# Nanobody substitutions against a putative oxidoreductase

The target is a putative oxidoreductase from the Terrabacteria group, possibly a single domain of it.

Target sequence: MKYALITGASGGLAHNIITAIKDDFFLILTDINPAISDKYNDLPNKLIVVSDLTDKDSINNLFDKILKITDKLDLVIHFAGILEIGSVMEVKVEALETLMQVNLFAVYFINQKAFPLLKKAKGRIIHLSSEYGTLLALPFHSFYTIAKRSIEAYNDSLRREITKFWHQGY

Starting nanobody, numbered sequentially: QVQLQESGGGLVQAGGSLRLSCAASAAGGKVLIMGWYRQAPGKERAAAAAADSGGGISAADSVKGRFTISRDNAKNTVYLQMNSLKPEDTAVYYCAALINRGNVDTYWGQGTQVTVSS

Structure prediction before any mutation:
Amino acid sequence: MKYALITGASGGLAHNIITAIKDDFFLILTDINPAISDKYNDLPNKLIVVSDLTDKDSINNLFDKILKITDKLDLVIHFAGILEIGSVMEVKVEALETLMQVNLFAVYFINQKAFPLLKKAKGRIIHLSSEYGTLLALPFHSFYTIAKRSIEAYNDSLRREITKFWHQGY
Amino acid sequence: QVQLQESGGGLVQAGGSLRLSCAASAAGGKVLIMGWYRQAPGKERAAAAAADSGGGISAADSVKGRFTISRDNAKNTVYLQMNSLKPEDTAVYYCAALINRGNVDTYWGQGTQVTVSS
Repeated sequence: MKYALITGASGGLAHNIITAIKDDFFLILTDINPAISDKYNDLPNKLIVVSDLTDKDSINNLFDKILKITDKLDLVIHFAGILEIGSVMEVKVEALETLMQVNLFAVYFINQKAFPLLKKAKGRIIHLSSEYGTLLALPFHSFYTIAKRSIEAYNDSLRREITKFWHQGY
Repeated sequence: QVQLQESGGGLVQAGGSLRLSCAASAAGGKVLIMGWYRQAPGKERAAAAAADSGGGISAADSVKGRFTISRDNAKNTVYLQMNSLKPEDTAVYYCAALINRGNVDTYWGQGTQVTVSS
């Protein structure tokens, strides 16, 4: 059985991707919106966890529940809400902090928590916009260029260090 | 092996039209998302339009009303109809696809040049 963690699971983009992969993966679906439980109640292989990604304890609870059902993750897809960094310069500081928490720090913490499980499955991490709409300018070219490259470089460096550790007998 | 083959670029006068196409050879995979991204000289690559396998489509505000994306799921092919072209639309247009072939990965085409002359 392959396992996929999907953040931002209540959105329209997530729905279409979930529908396309539901027969290939056990789906761990998380969103702050509790309506995801009703929306995906009919999925055969799922764990649904309502999580506030701005709250580290909520992220820890998510992984506590994941570890009760699997010791591996084959896929992590981030659909969490996104605004361009340029647009956020027009908002109040508190809103900016929330956007950075969702777009950068939550992704970092989830990837860090997922890493032992991803390592076991040799899994993938994929970052997508939460919607195709006005946010379809994938952060890769604007505000995600630095974050995505940093996350990729961080993940590659960590994978190399853990791989050295395992080859030495552990 | 996955390949994305783009076609339809070229030189066109302002106000003219072009139609881009991109076919994905997914080799037994499911193509989840296909889209067009463009990079103008001296600029970062930006999304133009995308389509998922469930009929969802999107377009950047700068091209809404002028560009239309369509997708043939049976052929794993996406089309970009570009009308009322402006010199600002001059860019290399890249096809990209998110494909599930056991693992879910992103694939990029080599790009096709679109030049809009004033």

All structures and effects on binding described here are computed predictions, not measurements.

## Trial 1: A59S + A96W

Neither the binder's A59, in CDR2, nor its A96, in CDR3, keeps in contact with the target. Does A59S + A96W push predicted affinity up or down?

Result: Up, and this variant becomes the parent, the design on which further substitutions are made.

S59 makes no lasting contact, but W96 rests against target L128. The binder shifts: its V104 reaches target F25, while K30 loses a hydrogen bond to the target's A20 backbone and N103 leaves target R124. Extra hydrophobic burial may explain the gain, though neither substitution is tested alone.

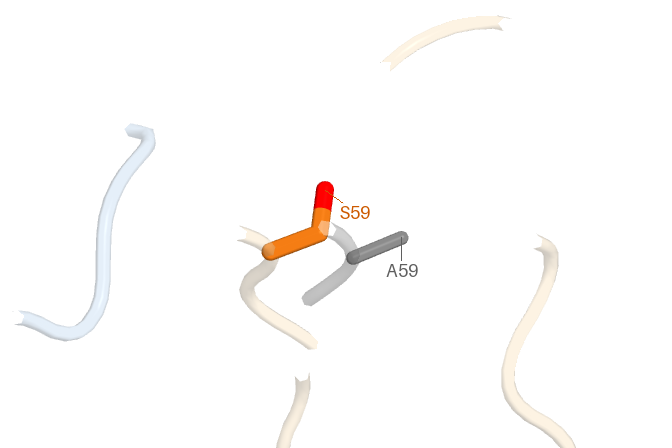
A59S, with the old side chain gray and the new one orange; target residues, blue elsewhere, are too distant to draw. Here and below, any dashes link polar atoms that lie close in one sampled model; the description keeps to bonds found in a majority of the models.

## Trial 2: N100R

In CDR3, N100 hydrogen-bonds to target D24. Is N100R predicted to be harmful or helpful?

Result: Very harmful, apparently. The parent stays.

The binder can no longer be placed reliably. Arginine might seem a natural partner for aspartate, but its long, charged side chain may fit poorly beside the target's hydrophobic I21.

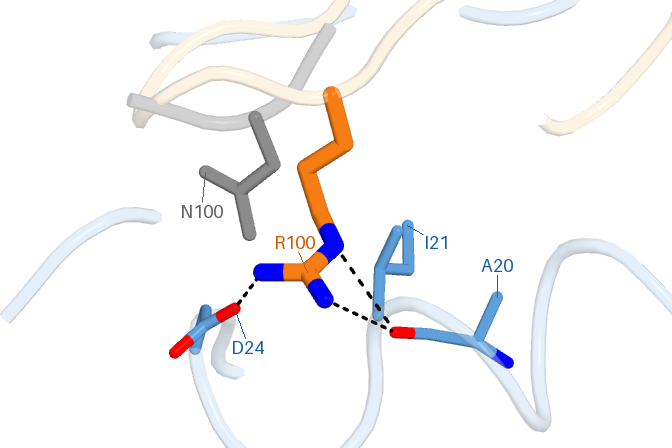
N100R beside target A20, I21 and D24.

## Trial 3: G102E + D105Q

Also in CDR3, the G102 backbone hydrogen-bonds to target K2, and D105 forms a salt bridge with target R124. Does G102E + D105Q strengthen, weaken or preserve predicted binding?

Result: Preserves it, by this estimate. Neither substitution is kept.

The pose shifts, bringing binder N100 against target I21. E102 retains the backbone bond, and Q105 both hydrogen-bonds to and lies against target R124. A neutral polar partner may therefore stand in for the salt bridge, at least in this pairing.

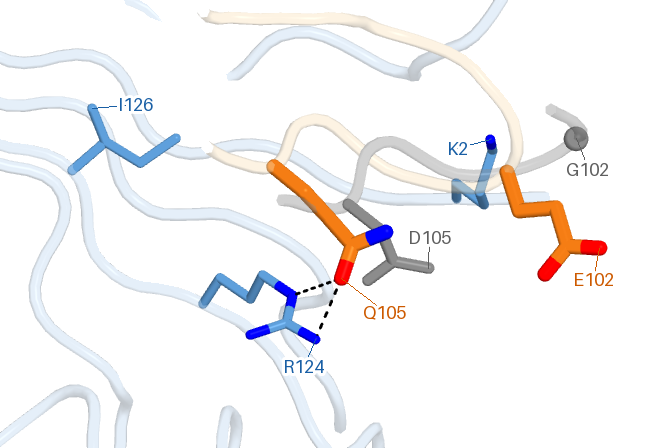
G102E + D105Q with target K2, R124 and I126.

## Trial 4: D52L + D105W

D52, in CDR2, sits against target N16 and hydrogen-bonds to it, while D105 pairs with target R124. Is modelled complex formation favoured or disfavoured by D52L + D105W?

Result: Strongly disfavoured. The parent is unchanged.

No dependable pose emerges. Both substitutions replace a carboxylate with a hydrophobic group, probably leaving polar target residues without partners, but their effects cannot be separated.

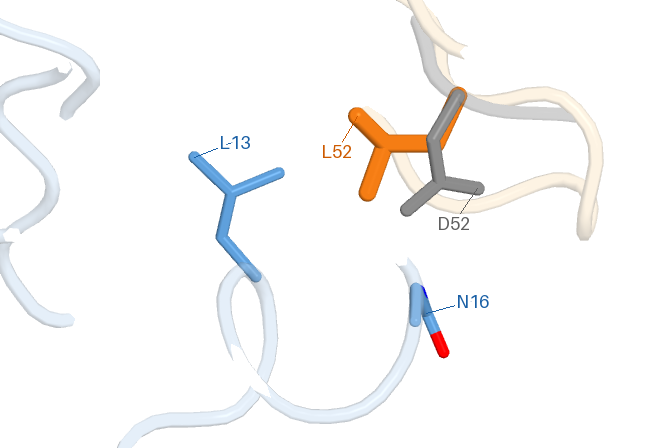
D52L, laid onto the parent's pose, near target L13 and N16.

## Trial 5: S58P + S59T + T106N

In CDR2, S58 only grazes target G133. The binder's S59 and its CDR3 residue T106 have no consistent partners. Does S58P + S59T + T106N retain, exceed or fall short of the parent's predicted binding?

Result: Falls far short of it, and is dropped.

The binder's placement becomes uncertain, which the sparse original contacts do not explain. Proline may distort the backbone, but any of these substitutions could contribute.

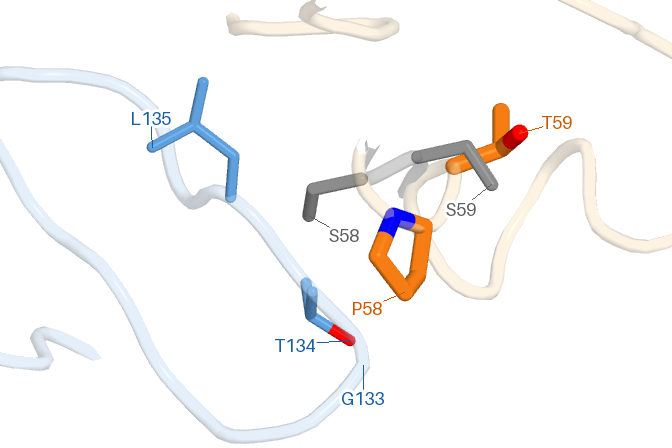
S58P + S59T, overlaid on the parent's pose, with target G133, T134 and L135.

## Trial 6: D52H + G102Y + V104Q

Binder D52 bonds to target N16, and the G102 backbone to target K2. V104, in CDR3, nestles among target F25, L75 and I126. What happens to affinity with D52H + G102Y + V104Q?

Result: Predicted affinity falls sharply. The parent stands.

There is no trustworthy pose to inspect. Putting polar glutamine into a hydrophobic pocket is one plausible cost, as are losing the aspartate and the flexible glycine.

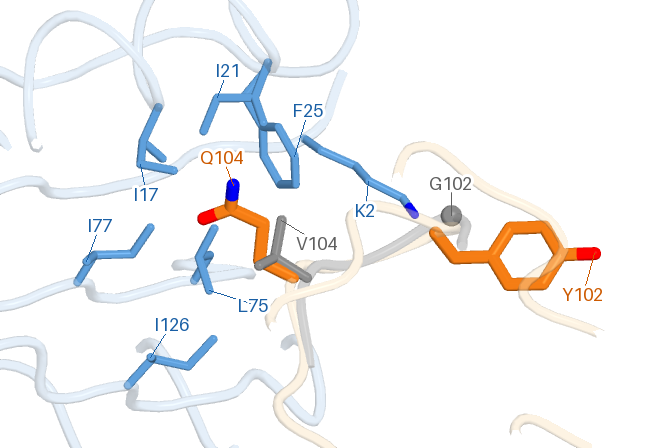
G102Y + V104Q, laid onto the parent's pose, with target residues including K2, F25, L75 and I126.

## Trial 7: N100Y + V104I

Binder N100 bonds to target D24, while V104 occupies the target's F25, L75 and I126 pocket. Which way does N100Y + V104I move predicted affinity?

Result: Down, so neither substitution carries forward.

The new contacts cannot be assigned with confidence. Isoleucine could crowd a pocket suited to valine, or tyrosine's ring could be too bulky at position 100.

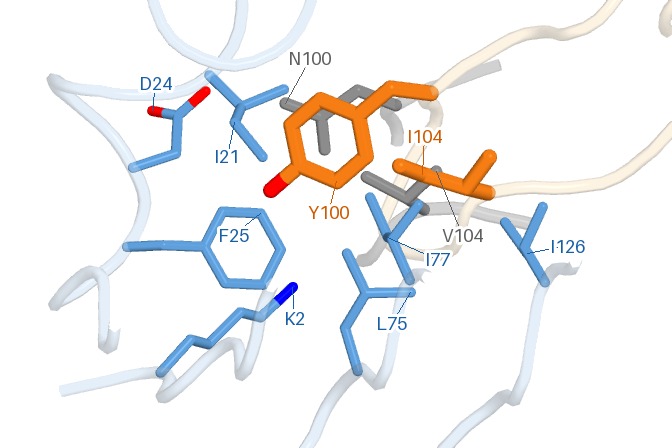
N100Y + V104I with target residues including I21, D24, F25, L75 and I126.

## Trial 8: S59F + D105S

Binder S59 has no regular contact, whereas D105 makes the salt bridge to target R124. Should we expect S59F + D105S to harm or help binding?

Result: Harm it badly, the prediction suggests. The parent remains.

The variant finds no convincing pose. Serine may be too short to engage target R124 as aspartate and glutamine do, although the added phenylalanine could also be responsible.

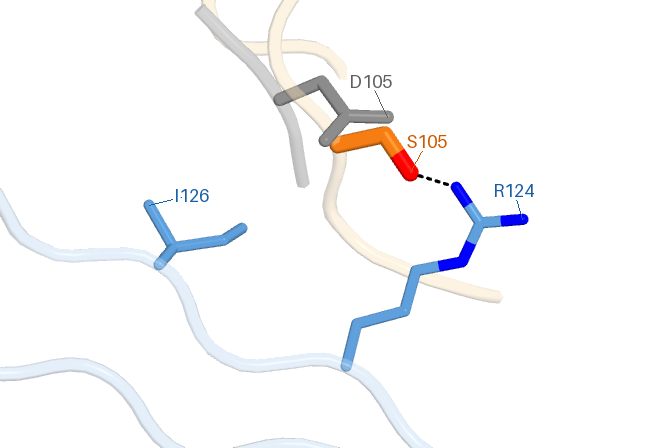
D105S near target R124 and I126.

## Trial 9: D52V + V104L

Binder D52 hydrogen-bonds to target N16, and V104 touches target F25, L75 and I126. Is binding estimated to be strengthened, weakened or preserved by D52V + V104L?

Result: Greatly weakened, by this estimate. Both are discarded.

The pose is again unreliable. Valine cannot make aspartate's side-chain hydrogen bond, and leucine may be the wrong shape for the pocket. Either could account for the loss.

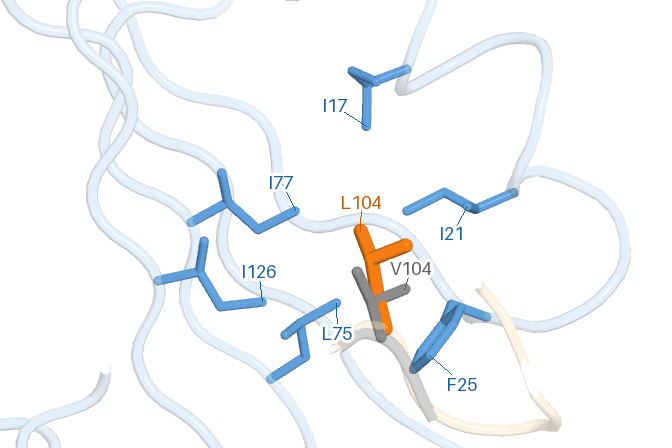
V104L, overlaid on the parent's pose, with target residues including F25, L75 and I126.

## Trial 10: N100L

The binder's N100 still hydrogen-bonds to target D24. Does N100L favour or disfavour the predicted complex?

Result: Strongly favours it. This is the new parent.

L100 lies against target I21, D24 and F25. Elsewhere, binder K30 regains its bond to the target's A20 backbone, framework Y37 bonds to the backbone of target L135, and binder W96 touches that same leucine.

Despite the original hydrogen bond, this site is largely hydrophobic. Leucine probably fills it without arginine's charge or tyrosine's bulk.

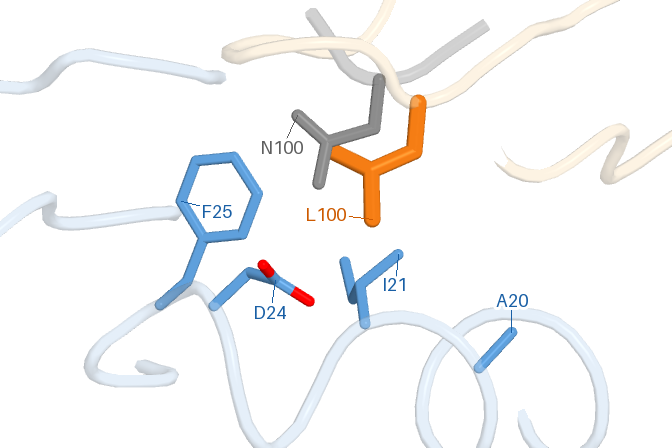
N100L among target A20, I21, D24 and F25.

## Trial 11: L32N + S59D + G102E

L32, in CDR1, leans on target I21. Binder S59 now brushes target Y132, and G102 keeps its backbone bond to target K2. Does L32N + S59D + G102E match, exceed or fall short of the parent's computed binding?

Result: Falls far short, and nothing is adopted.

No clear binding arrangement appears. G102E was tolerated in trial 3, albeit in another background, so suspicion falls more on losing the hydrophobic leucine or adding a charge at position 59.

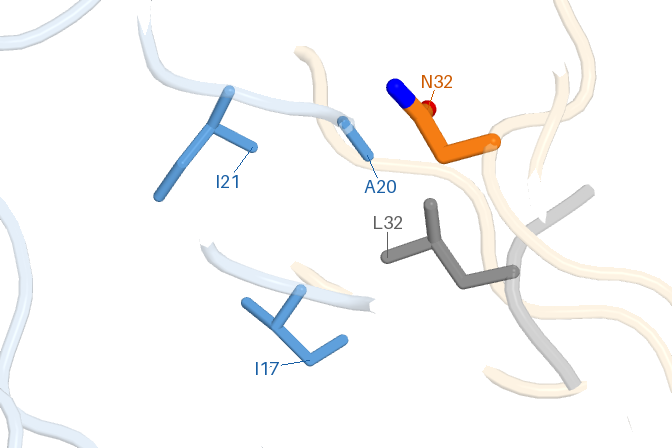
L32N beside target I17, A20 and I21.

## Trial 12: N103F

In CDR3, N103 hydrogen-bonds to the backbone of target D74. What does introducing N103F do to affinity?

Result: Computed affinity falls steeply. Asparagine stays.

F103 settles against target R124, but its ring cannot replace the hydrogen bond. The pose shifts, separating binder Y37 and W96 from target L135, and binder T106 from target A137. The asparagine may help position the loop, which would explain why the losses spread so far.

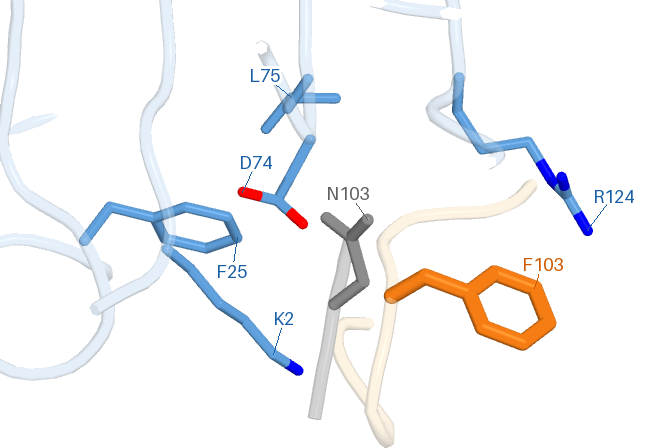
N103F with target K2, F25, D74, L75 and R124.

## Trial 13: G54L

G54, in CDR2, makes only glancing contact with target N16. Does G54L push predicted affinity up or down?

Result: Neither direction, it seems. The parent keeps its glycine.

L54 rests on target N16 and T19. These polar helix residues may offer leucine little hydrophobic reward, so more contact need not mean a better design.

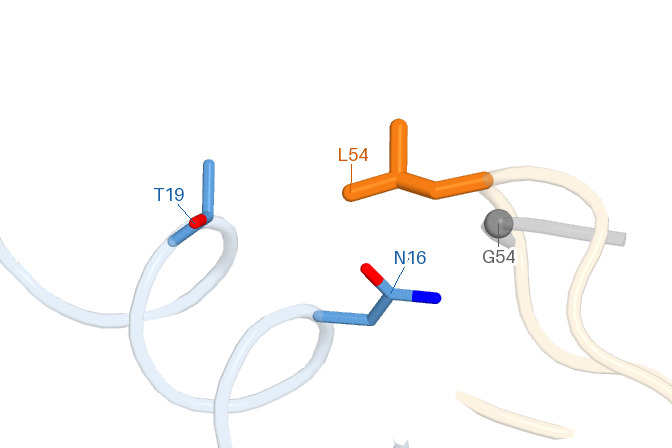
G54L next to target N16 and T19.

## Trial 14: G54L + S58Y + T106P

Binder G54 skims target N16, S58 just reaches target S130 and G133, and T106 sits against target A137. Is G54L + S58Y + T106P harmful or helpful to modelled binding?

Result: Helpful, apparently. All three enter the parent.

L54 again meets target N16 and T19, Y58 lies against target L13 and S130, and P106 keeps the contact with target A137. Binder N103 also gains contact with target R124.

Since G54L alone made little difference, the gain probably needs at least one of its companions. Tyrosine may cover surface that serine cannot reach, and proline may stiffen CDR3, but neither is isolated.

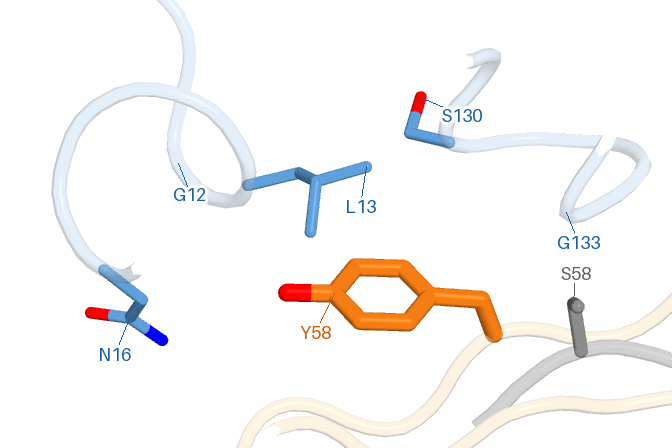
S58Y with target G12, L13, N16, S130 and G133.

## Trial 15: L32Y + L98M

Binder L32 touches target I21, while L98, in CDR3, lies across target I126 and L128. Is complex formation predicted to be favoured or disfavoured by L32Y + L98M?

Result: Heavily disfavoured. The parent is retained.

The variant has no reliable pose. Both replacements remain largely hydrophobic, which suggests that size and shape matter at one or both positions.

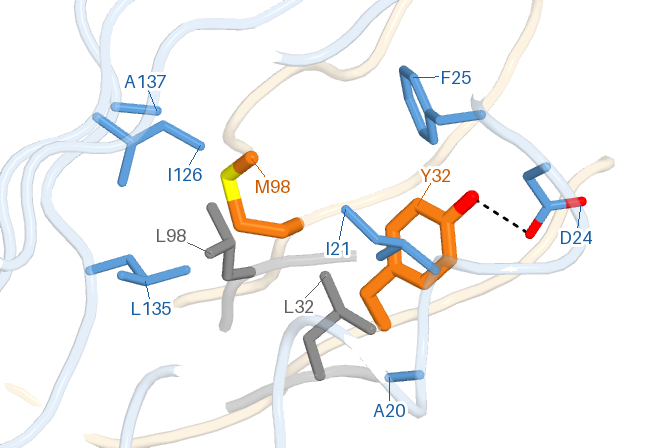
L32Y + L98M with target residues including I21, F25, I126 and L135.

## The resulting design: G54L + S58Y + A59S + A96W + N100L + T106P

The best design comes from trial 14, and its predicted binding is far better than the starting nanobody's, with a confidently modelled interface.

Final sequence: QVQLQESGGGLVQAGGSLRLSCAASAAGGKVLIMGWYRQAPGKERAAAAAADSLGGIYSADSVKGRFTISRDNAKNTVYLQMNSLKPEDTAVYYCWALILRGNVDPYWGQGTQVTVSS

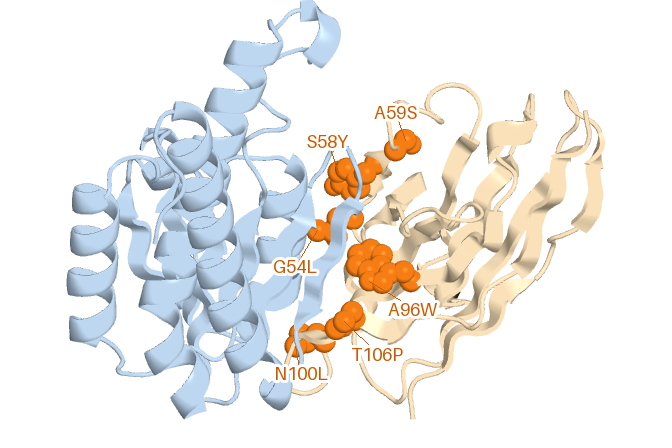
The final complex, with the target pale blue, the binder pale orange and side chains that differ from the start as orange spheres.

## What this target wants

The predictions favour closely fitting hydrophobic side chains over the target's helix and strands. The clearest case is leucine at binder position 100, against target I21 and F25. Binder L32, I33, L98 and V104 complete this core, covering target I17, I21, F25, L75, I126 and L128. Around it, binder Y37 and W96 meet target L135, Y58 meets target L13, and P106 meets target A137, although W96, Y58 and P106 are supported only as parts of combinations.

The favoured designs also keep their polar links: binder N103 to the target's D74 backbone, D52 to target N16, the G102 backbone to target K2, and D105 to target R124, where glutamine may also serve. In the final model, binder K30 adds a salt bridge to target D24, while framework D61 lies near the like-charged target E131, a possible weakness left untested.

The predictions argue most directly against arginine at binder position 100 and phenylalanine at 103. Every variant altering binder L32, D52, L98 or V104 also fares worse, though always with other substitutions present, so the cautious choice is to preserve those residues.